Side-chain swaps in a nanobody against an LprI domain protein

The target was the lysozyme inhibitor LprI N-terminal domain-containing protein from Pseudoalteromonas.

Target sequence: MMLSIFLIASLSADFHLAGKTSAGLILCENLNNKATLEKIKEYSKLYNELNSYLSSELESNSDLSNRFYSAQVDFINSFENADKDKSLDESLLTTEKCQIHINKANQLIKKFQ

Starting nanobody, numbered sequentially like the target: DVQLVESGGGSVQAGGSLRLSCAASGRTLIGFIVAWFRQAPGKEREFVVAIKTRRRVTSYADSVKGRFTISVDNAKDTVYLQMNSLKPEDTAVYYCAAKFGSNINSLDYQYWGLGTQVTVSS

Here is the predicted structure of the unmutated complex.
Amino acid sequence: MMLSIFLIASLSADFHLAGKTSAGLILCENLNNKATLEKIKEYSKLYNELNSYLSSELESNSDLSNRFYSAQVDFINSFENADKDKSLDESLLTTEKCQIHINKANQLIKKFQ
Amino acid sequence: DVQLVESGGGSVQAGGSLRLSCAASGRTLIGFIVAWFRQAPGKEREFVVAIKTRRRVTSYADSVKGRFTISVDNAKDTVYLQMNSLKPEDTAVYYCAAKFGSNINSLDYQYWGLGTQVTVSS
Repeated sequence: MMLSIFLIASLSADFHLAGKTSAGLILCENLNNKATLEKIKEYSKLYNELNSYLSSELESNSDLSNRFYSAQVDFINSFENADKDKSLDESLLTTEKCQIHINKANQLIKKFQ
Repeated sequence: DVQLVESGGGSVQAGGSLRLSCAASGRTLIGFIVAWFRQAPGKEREFVVAIKTRRRVTSYADSVKGRFTISVDNAKDTVYLQMNSLKPEDTAVYYCAAKFGSNINSLDYQYWGLGTQVTVSS
């Protein structure tokens, strides 16, 4: 019981981070206009790879799925400029800031491999 | 969650034009891939066209290339499908679908509208 509770809490935190990281990678792929073609491909590759390792749980576990998708949506919304008709603030998606998402994606992929 | 509402369907003579709209409510479409699918009675649902809303990269089914044009107004979170040179074979219920992702060629869409009827008479 206690071990199961800790495992569920750890997985919940991992899926929250994965949701945020997946949003970051897609925003970087779409909105980092200074990224090289190779970097854009890296964002896309890591997004697809991360999701492939999580897809079974996202389909079958409603709590983990909710944690993942809520974090994804919340992260996207944190970039919205309400004064500009919900346009995203692209200045927050530099190559340097996008590297954080790459690093987190690689850490998560190692954990779920 | 994202709710997608299609509009602009109706009846038109062959050779005519219609413009469909897909409006998102609840969430922005920025960062999403949006597609149109269609389903004629007794047939399987088929892919028509998709767009990456910020890069505006598109993918069209061969049967509609040159006749249909997808576009997006990111400020309104609305995707449009301009359908020209319509044929009776285009008669179907048209569905808007969306997914958050990078693979424009996969068919794993997460959010679906209820559809809008398009009828093309001879």

Nothing was measured in the laboratory: the structures were predicted, and each effect was judged from the computed interface.

For the L29→S + S102→I mutant, the predicted binding affinity improved greatly. In CDR1, L29 had made no lasting contact, whereas S29 hydrogen-bonded to target E80. In CDR3, I102 gave up the serine's hydrogen bond to target S44 but lay against target I26, E29, S44 and Y47, a partly nonpolar helical surface that plausibly suited a larger hydrocarbon group. The nanobody also shifted, bringing its F32 onto target I26, L27 and N30 and drawing its F100 off A23 and I26. Neither swap could be credited alone, and together they became the parent sequence.

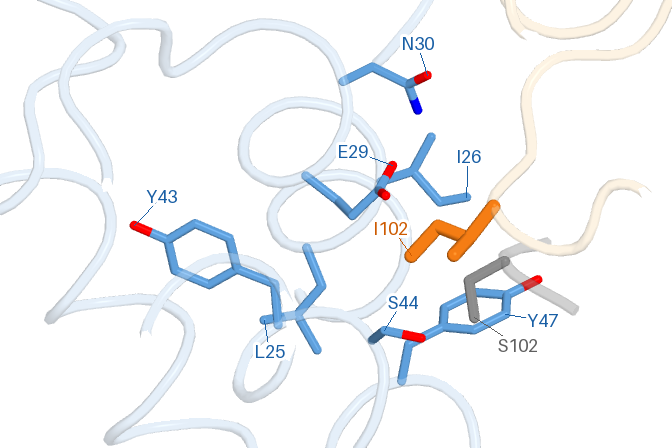
S102→I beside target I26, E29, S44 and Y47, with the old side chain in gray, the new one in orange and target residues in blue. These views use one predicted model apiece and draw its polar contacts as dashes; the text follows the consensus of the predictions, so the two can differ.

Our model estimated that K52→N + I102→T diminished binding sharply, and it could not place the nanobody reliably. Asparagine lacked the charge for the salt bridge between CDR2's K52 and target E29, while threonine put a hydroxyl into the surface covered by I102. Either change could have been responsible, and the parent sequence was kept.

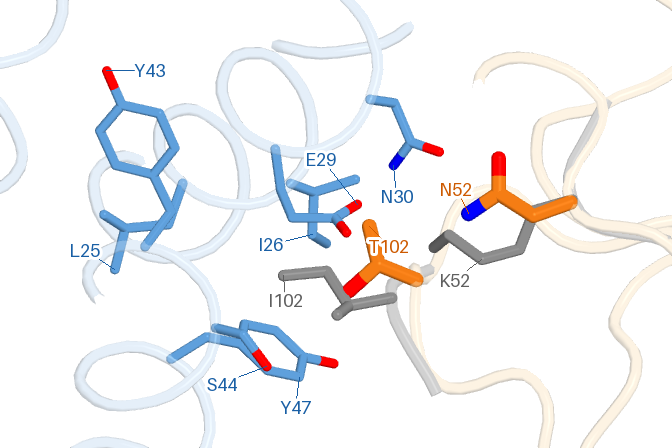
K52→N + I102→T overlaid on the parent pose, near target I26, E29, S44 and Y47.

With R54→N installed, the nanobody was predicted to be an inferior binder. In CDR2, R54 had touched target L31 and formed a salt bridge with D83. The shorter, neutral asparagine kept only the L31 contact. A new hydrogen bond from binder R27 to target N77 apparently did not compensate, so arginine stayed.

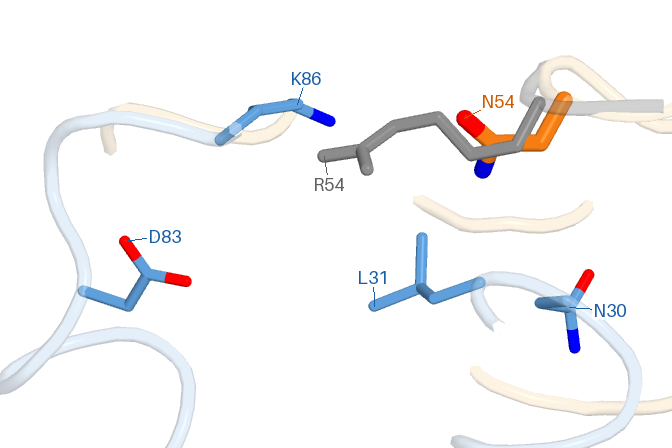
R54→N near target L31 and D83.

For the G101→P + I102→F mutant, the computed affinity declined steeply, and no dependable complex emerged. The backbone of G101 in CDR3 had hydrogen-bonded to target N30. Proline restricts the backbone and has no amide hydrogen, and phenylalanine may have been too bulky for the I102 site. Their effects could not be separated, and neither was retained.

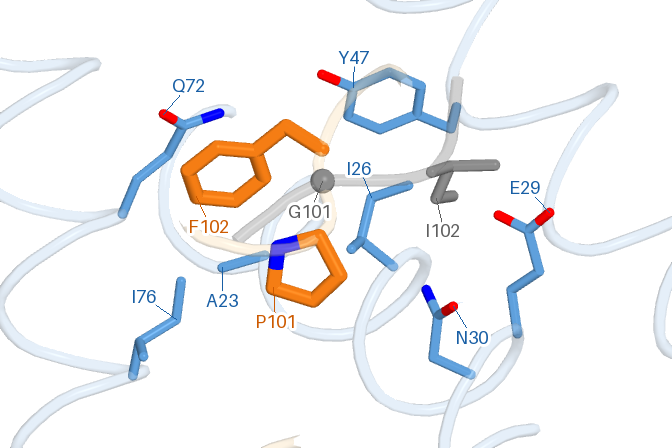
G101→P + I102→F near target I26, E29, N30 and Y47.

Our model estimated that K52→R greatly weakened binding. Although the positive charge remained, the salt bridge to target E29 was lost, and R52 hydrogen-bonded to N77 in a shifted pose. Binder R55 lost its hold on target N32 and I40, and G101 its bond to N30. The site seemed to require lysine's size and shape as well as its charge, and K52 remained.

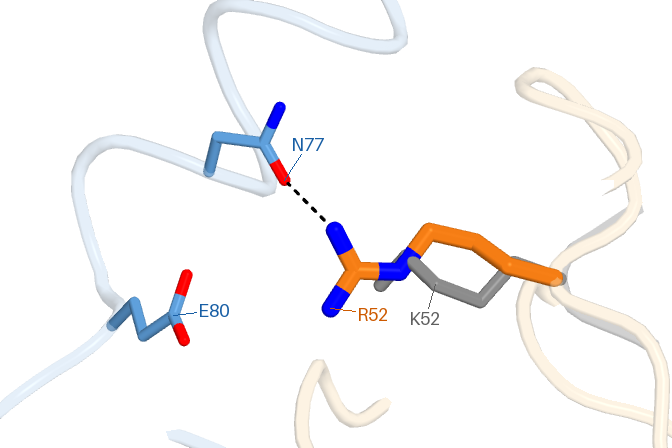
K52→R near target N77 and E80, with the old binder overlaid on the new pose.

With R54→G + R55→E installed, the nanobody was expected to be a far poorer binder, and its position became uncertain. Glycine removed the side chain that reached target L31 and D83. R55 had hydrogen-bonded to the backbone of target E29 and N32 and rested on I40. Glutamate could not donate such bonds and might have been repelled by E29. Both arginines were kept.

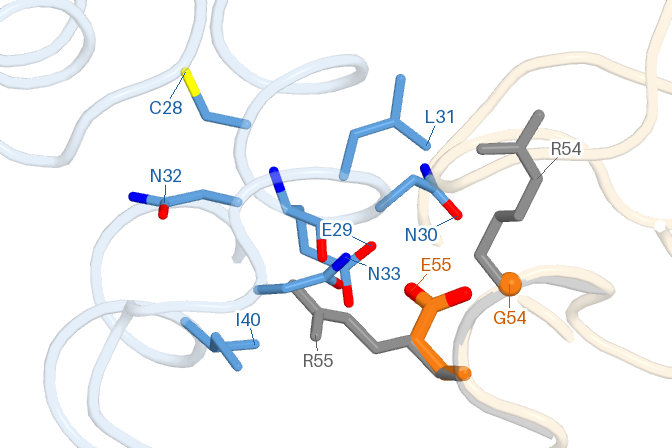
R54→G + R55→E overlaid on the parent pose, near target E29, L31, N32 and I40.

For the S29→L + N103→D mutant, the predicted affinity fell heavily, without a credible binding mode. Restoring leucine removed the hydroxyl that bonded to target E80. In CDR3, N103 had hydrogen-bonded to target N48, and aspartate replaced its amide with a charged group unable to donate a hydrogen bond. One or both polar contacts may have mattered, and the parent sequence stood.

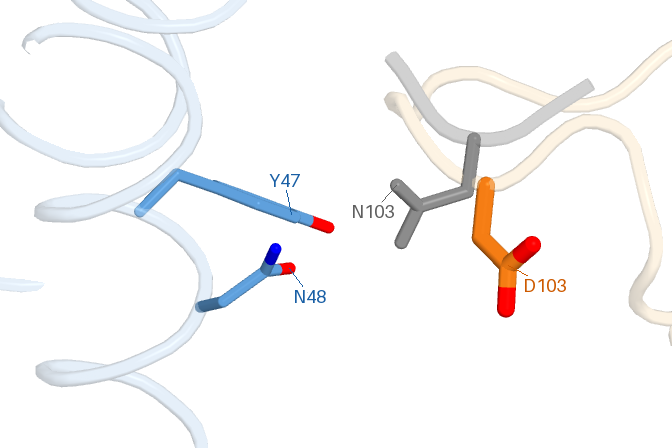
N103→D near target Y47 and N48.

Our model estimated that K52→N + R54→K reduced binding severely, leaving the pose unresolved. Lysine preserved the charge that R54 had offered to target D83, but asparagine again removed the partner of target E29. This was consistent with a need for K52, though it did not isolate that swap. The pair was discarded.

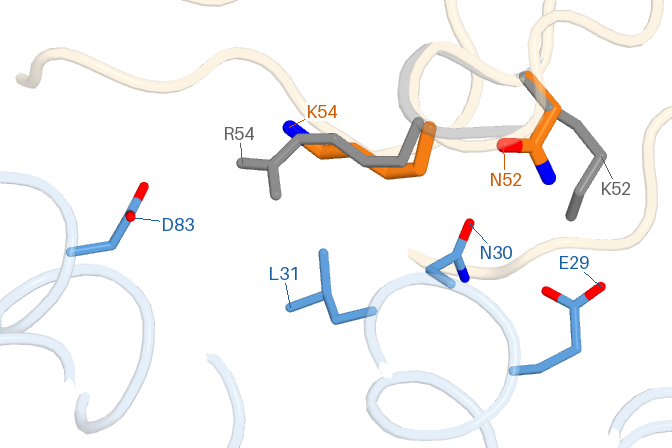
K52→N + R54→K overlaid on the parent pose, near target E29, L31 and D83.

With F100→W installed, the nanobody was predicted to bind less well. In CDR3, F100 had lain against target I76 and E80, but tryptophan touched only I76. The bond from binder G101 to target N30 also disappeared, as did the contact of binder R55 with I40. The larger ring probably disturbed the neighboring backbone, and phenylalanine was retained.

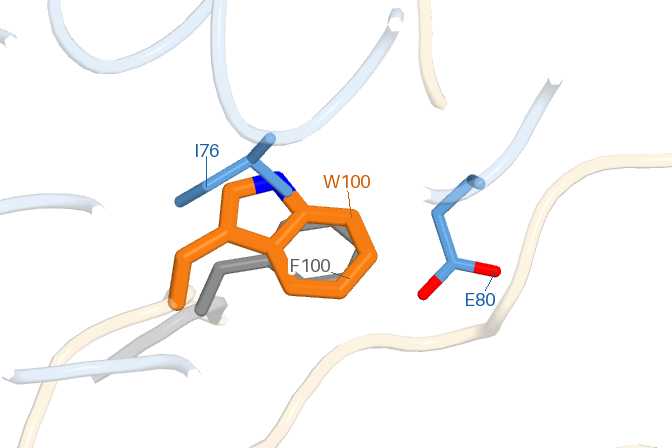
F100→W beside target I76 and E80.

For the I102→T mutant, the modelled affinity dropped sharply, and the nanobody found no convincing position. Threonine branches at the β-carbon as isoleucine does, but it is shorter and polar, so it probably covered target I26 and Y47 poorly. This swap alone was therefore enough to account for the earlier result with K52→N + I102→T. Isoleucine stayed.

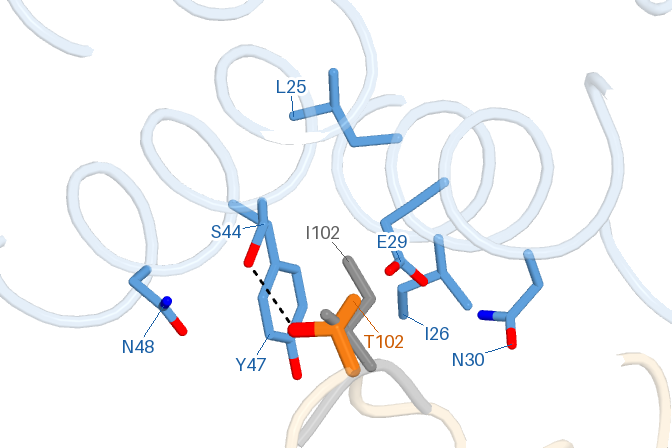
I102→T among target I26, E29, S44 and Y47.

Our model estimated that F32→Y boosted binding. The CDR1 ring kept its contacts with target I26, L27, N30 and L31, and now also reached E80, to which it hydrogen-bonded. Tyrosine appeared to suit a mostly nonpolar patch with an acid at its edge, since its hydroxyl added a polar contact without sacrificing the ring's fit. This mutant became the parent sequence.

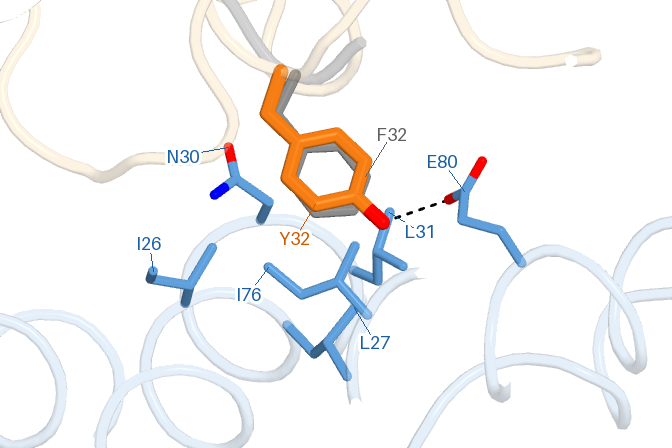
F32→Y beside target I26, L27, N30, L31 and E80.

With I102→L installed, the nanobody was expected to be a much weaker binder. Leucine still touched target I26, E29 and Y47, but not S44. Binder Y32 lost target L31 and G101 lost its bond to N30, although R54 gained a contact with N30. Because leucine and isoleucine are isomers, the result suggested that branching mattered here as well as hydrophobicity. The swap was dropped.

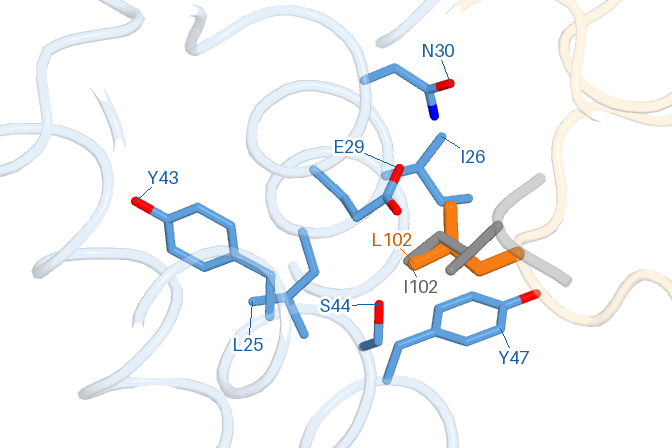
I102→L among target I26, E29, S44 and Y47.

For the G101→M mutant, the computed affinity declined greatly, and no trustworthy complex was obtained. Methionine could in principle make the same backbone bond to target N30. Its side chain may have found no room, however, or the loop may have needed a conformation accessible mainly to glycine. G101 was kept.

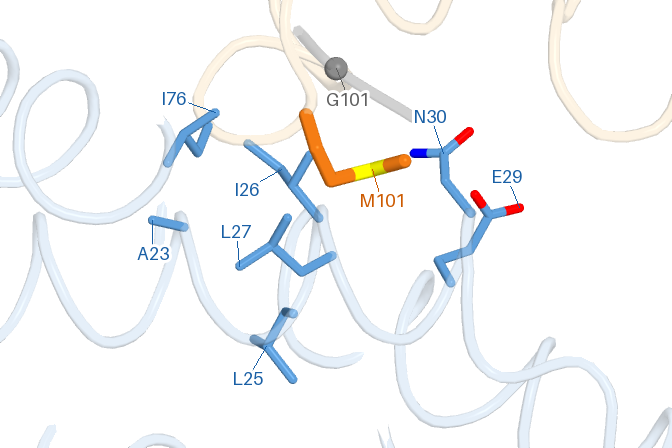
G101→M overlaid on the parent pose, near target I26, E29, N30 and I76.

Our model estimated that S29→N + I102→D weakened binding drastically, with no reliable pose. Asparagine might still have donated a hydrogen bond to target E80, though with a different reach. Aspartate at 102 seemed the likelier problem, since it placed a negative charge beside target E29 and nonpolar I26. Neither swap was tested alone or carried forward.

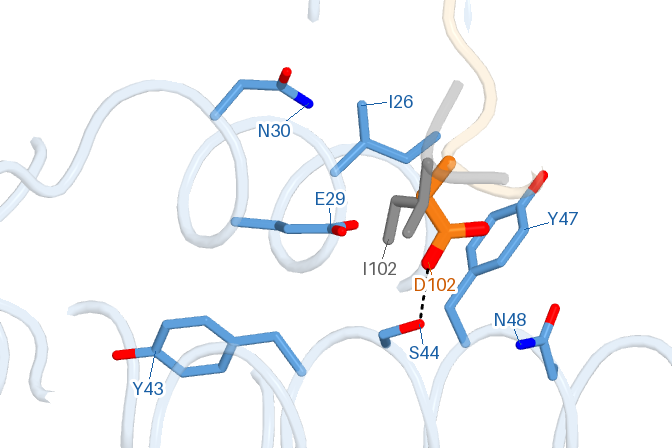
I102→D near target I26, E29, S44 and Y47.

With R54→N + I102→T installed, the nanobody was predicted to be a far inferior binder and could not be docked with confidence. Each swap had been unfavorable alone in the previous parent sequence. R54 now touched only target L31, so the loss of isoleucine's fit against target I26, E29, S44 and Y47 probably weighed more. The parent sequence was unchanged.

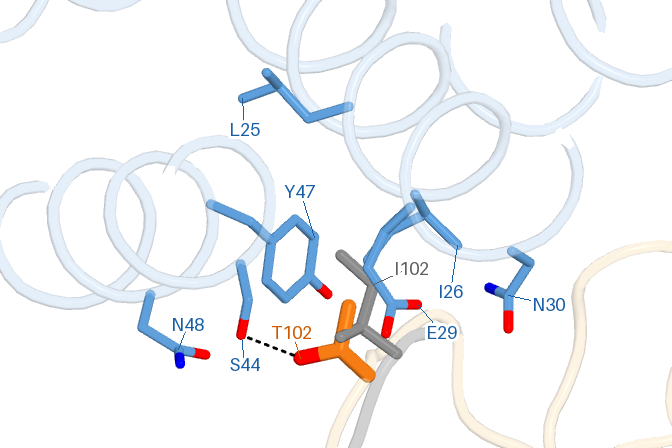
I102→T near target I26, E29, S44 and Y47.

For the Y32→T + R55→Q mutant, the predicted affinity fell steeply, and the binding mode was uncertain. Threonine was presumably too small to span the target surface from I26 to E80. Glutamine could donate hydrogen bonds, but lacked arginine's charge and reach toward the backbone of target E29 and N32. The loss could not be assigned to either swap, and both were set aside.

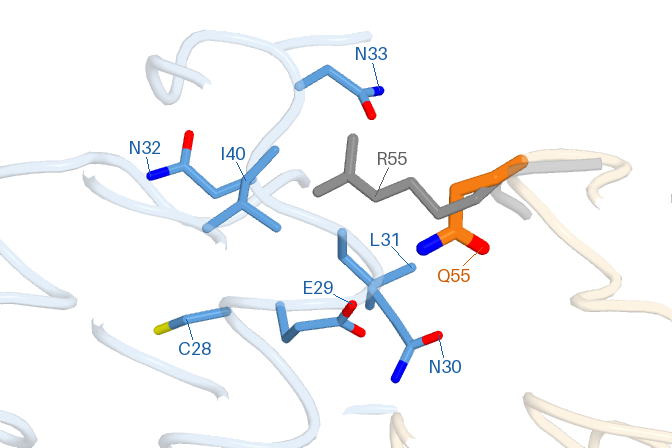
R55→Q overlaid on the parent pose, near target E29, N30, N32 and I40.

Our model estimated that S29→R + G101→Y greatly diminished binding, and it settled on no clear pose. Arginine could have paired with target E80, but was much longer than the serine it replaced. Tyrosine added bulk at the glycine that bonded to target N30, where methionine alone had already fared badly. Crowding there was a plausible cause, and the parent sequence was kept.

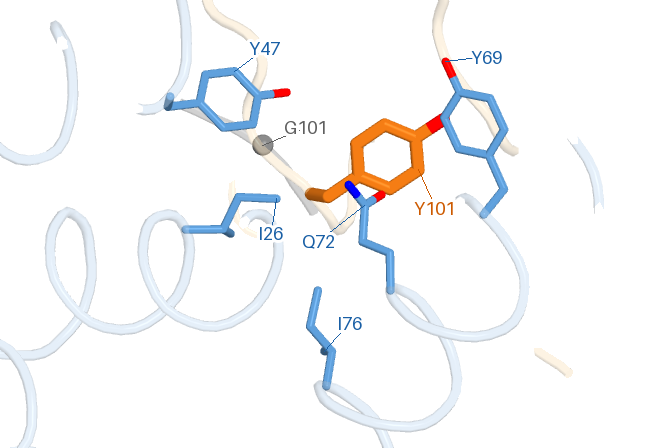
G101→Y overlaid on the parent pose, near target I26, Y47, Q72 and I76.

With Y32→W installed, the nanobody was expected to bind far more weakly. Tryptophan kept no persistent target contact, and the pose shifted. Binder S29 and G101 lost their bonds to target E80 and N30, while binder R27 and I30 came against target N77 and L31. The fused ring was probably too broad for a site that accepted phenylalanine and tyrosine, so Y32 remained.

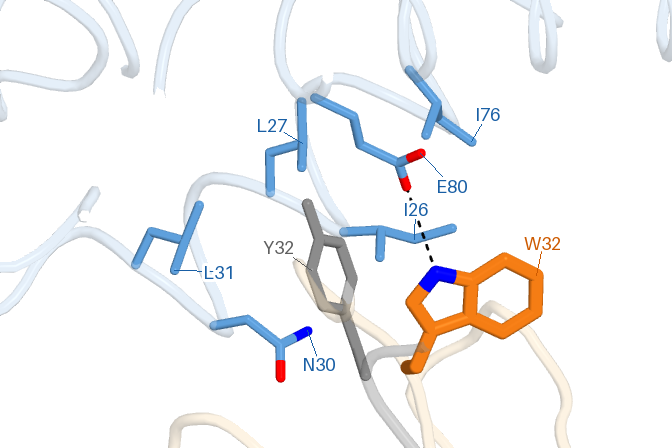
Y32→W near target I26, L27, N30, L31 and E80.

The best design overall carried L29→S + F32→Y + S102→I. It had a confidently modelled interface and was predicted to bind far better than the starting nanobody.

Final sequence: DVQLVESGGGSVQAGGSLRLSCAASGRTSIGYIVAWFRQAPGKEREFVVAIKTRRRVTSYADSVKGRFTISVDNAKDTVYLQMNSLKPEDTAVYYCAAKFGININSLDYQYWGLGTQVTVSS

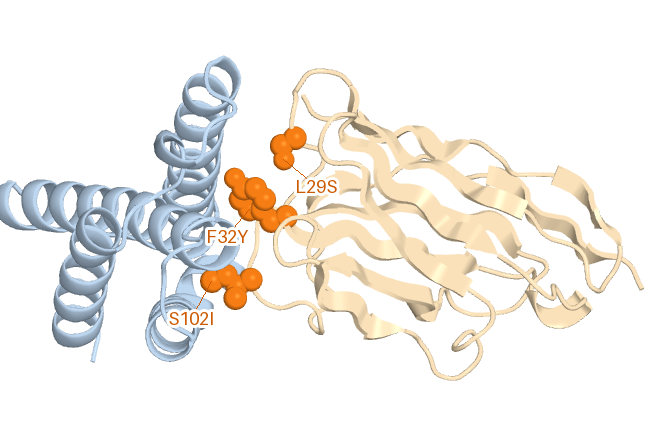
The whole final complex, with the target in pale blue, the binder in pale orange and side chains that differ from the start as orange spheres.

Against this target, the predictions favored a close fit around the helical stretch from I26 to L31. Binder position 102 did best with isoleucine against target I26, E29, S44 and Y47. Position 32 did best with tyrosine, whose ring covered target I26, L27, N30 and L31 while its hydroxyl reached E80. Glycine was preferred at 101, bonding through its backbone to target N30, and phenylalanine at 100, against target I76.

Around this core, the predictions favored lysine at 52 for target E29 and N30, and arginine at 54 beside target L31. Binder S29, R55 and N103 supplied hydrogen bonds to target E80, the backbone of E29 and N32, and N48, respectively, although these positions were changed only in paired swaps. The predictions argued against tryptophan at 32 or 100, bulk at 101, and threonine at 102. Even the conservative swaps K52→R and I102→L were strongly disfavored, suggesting that this surface selected for side-chain shape as well as charge and hydrophobicity.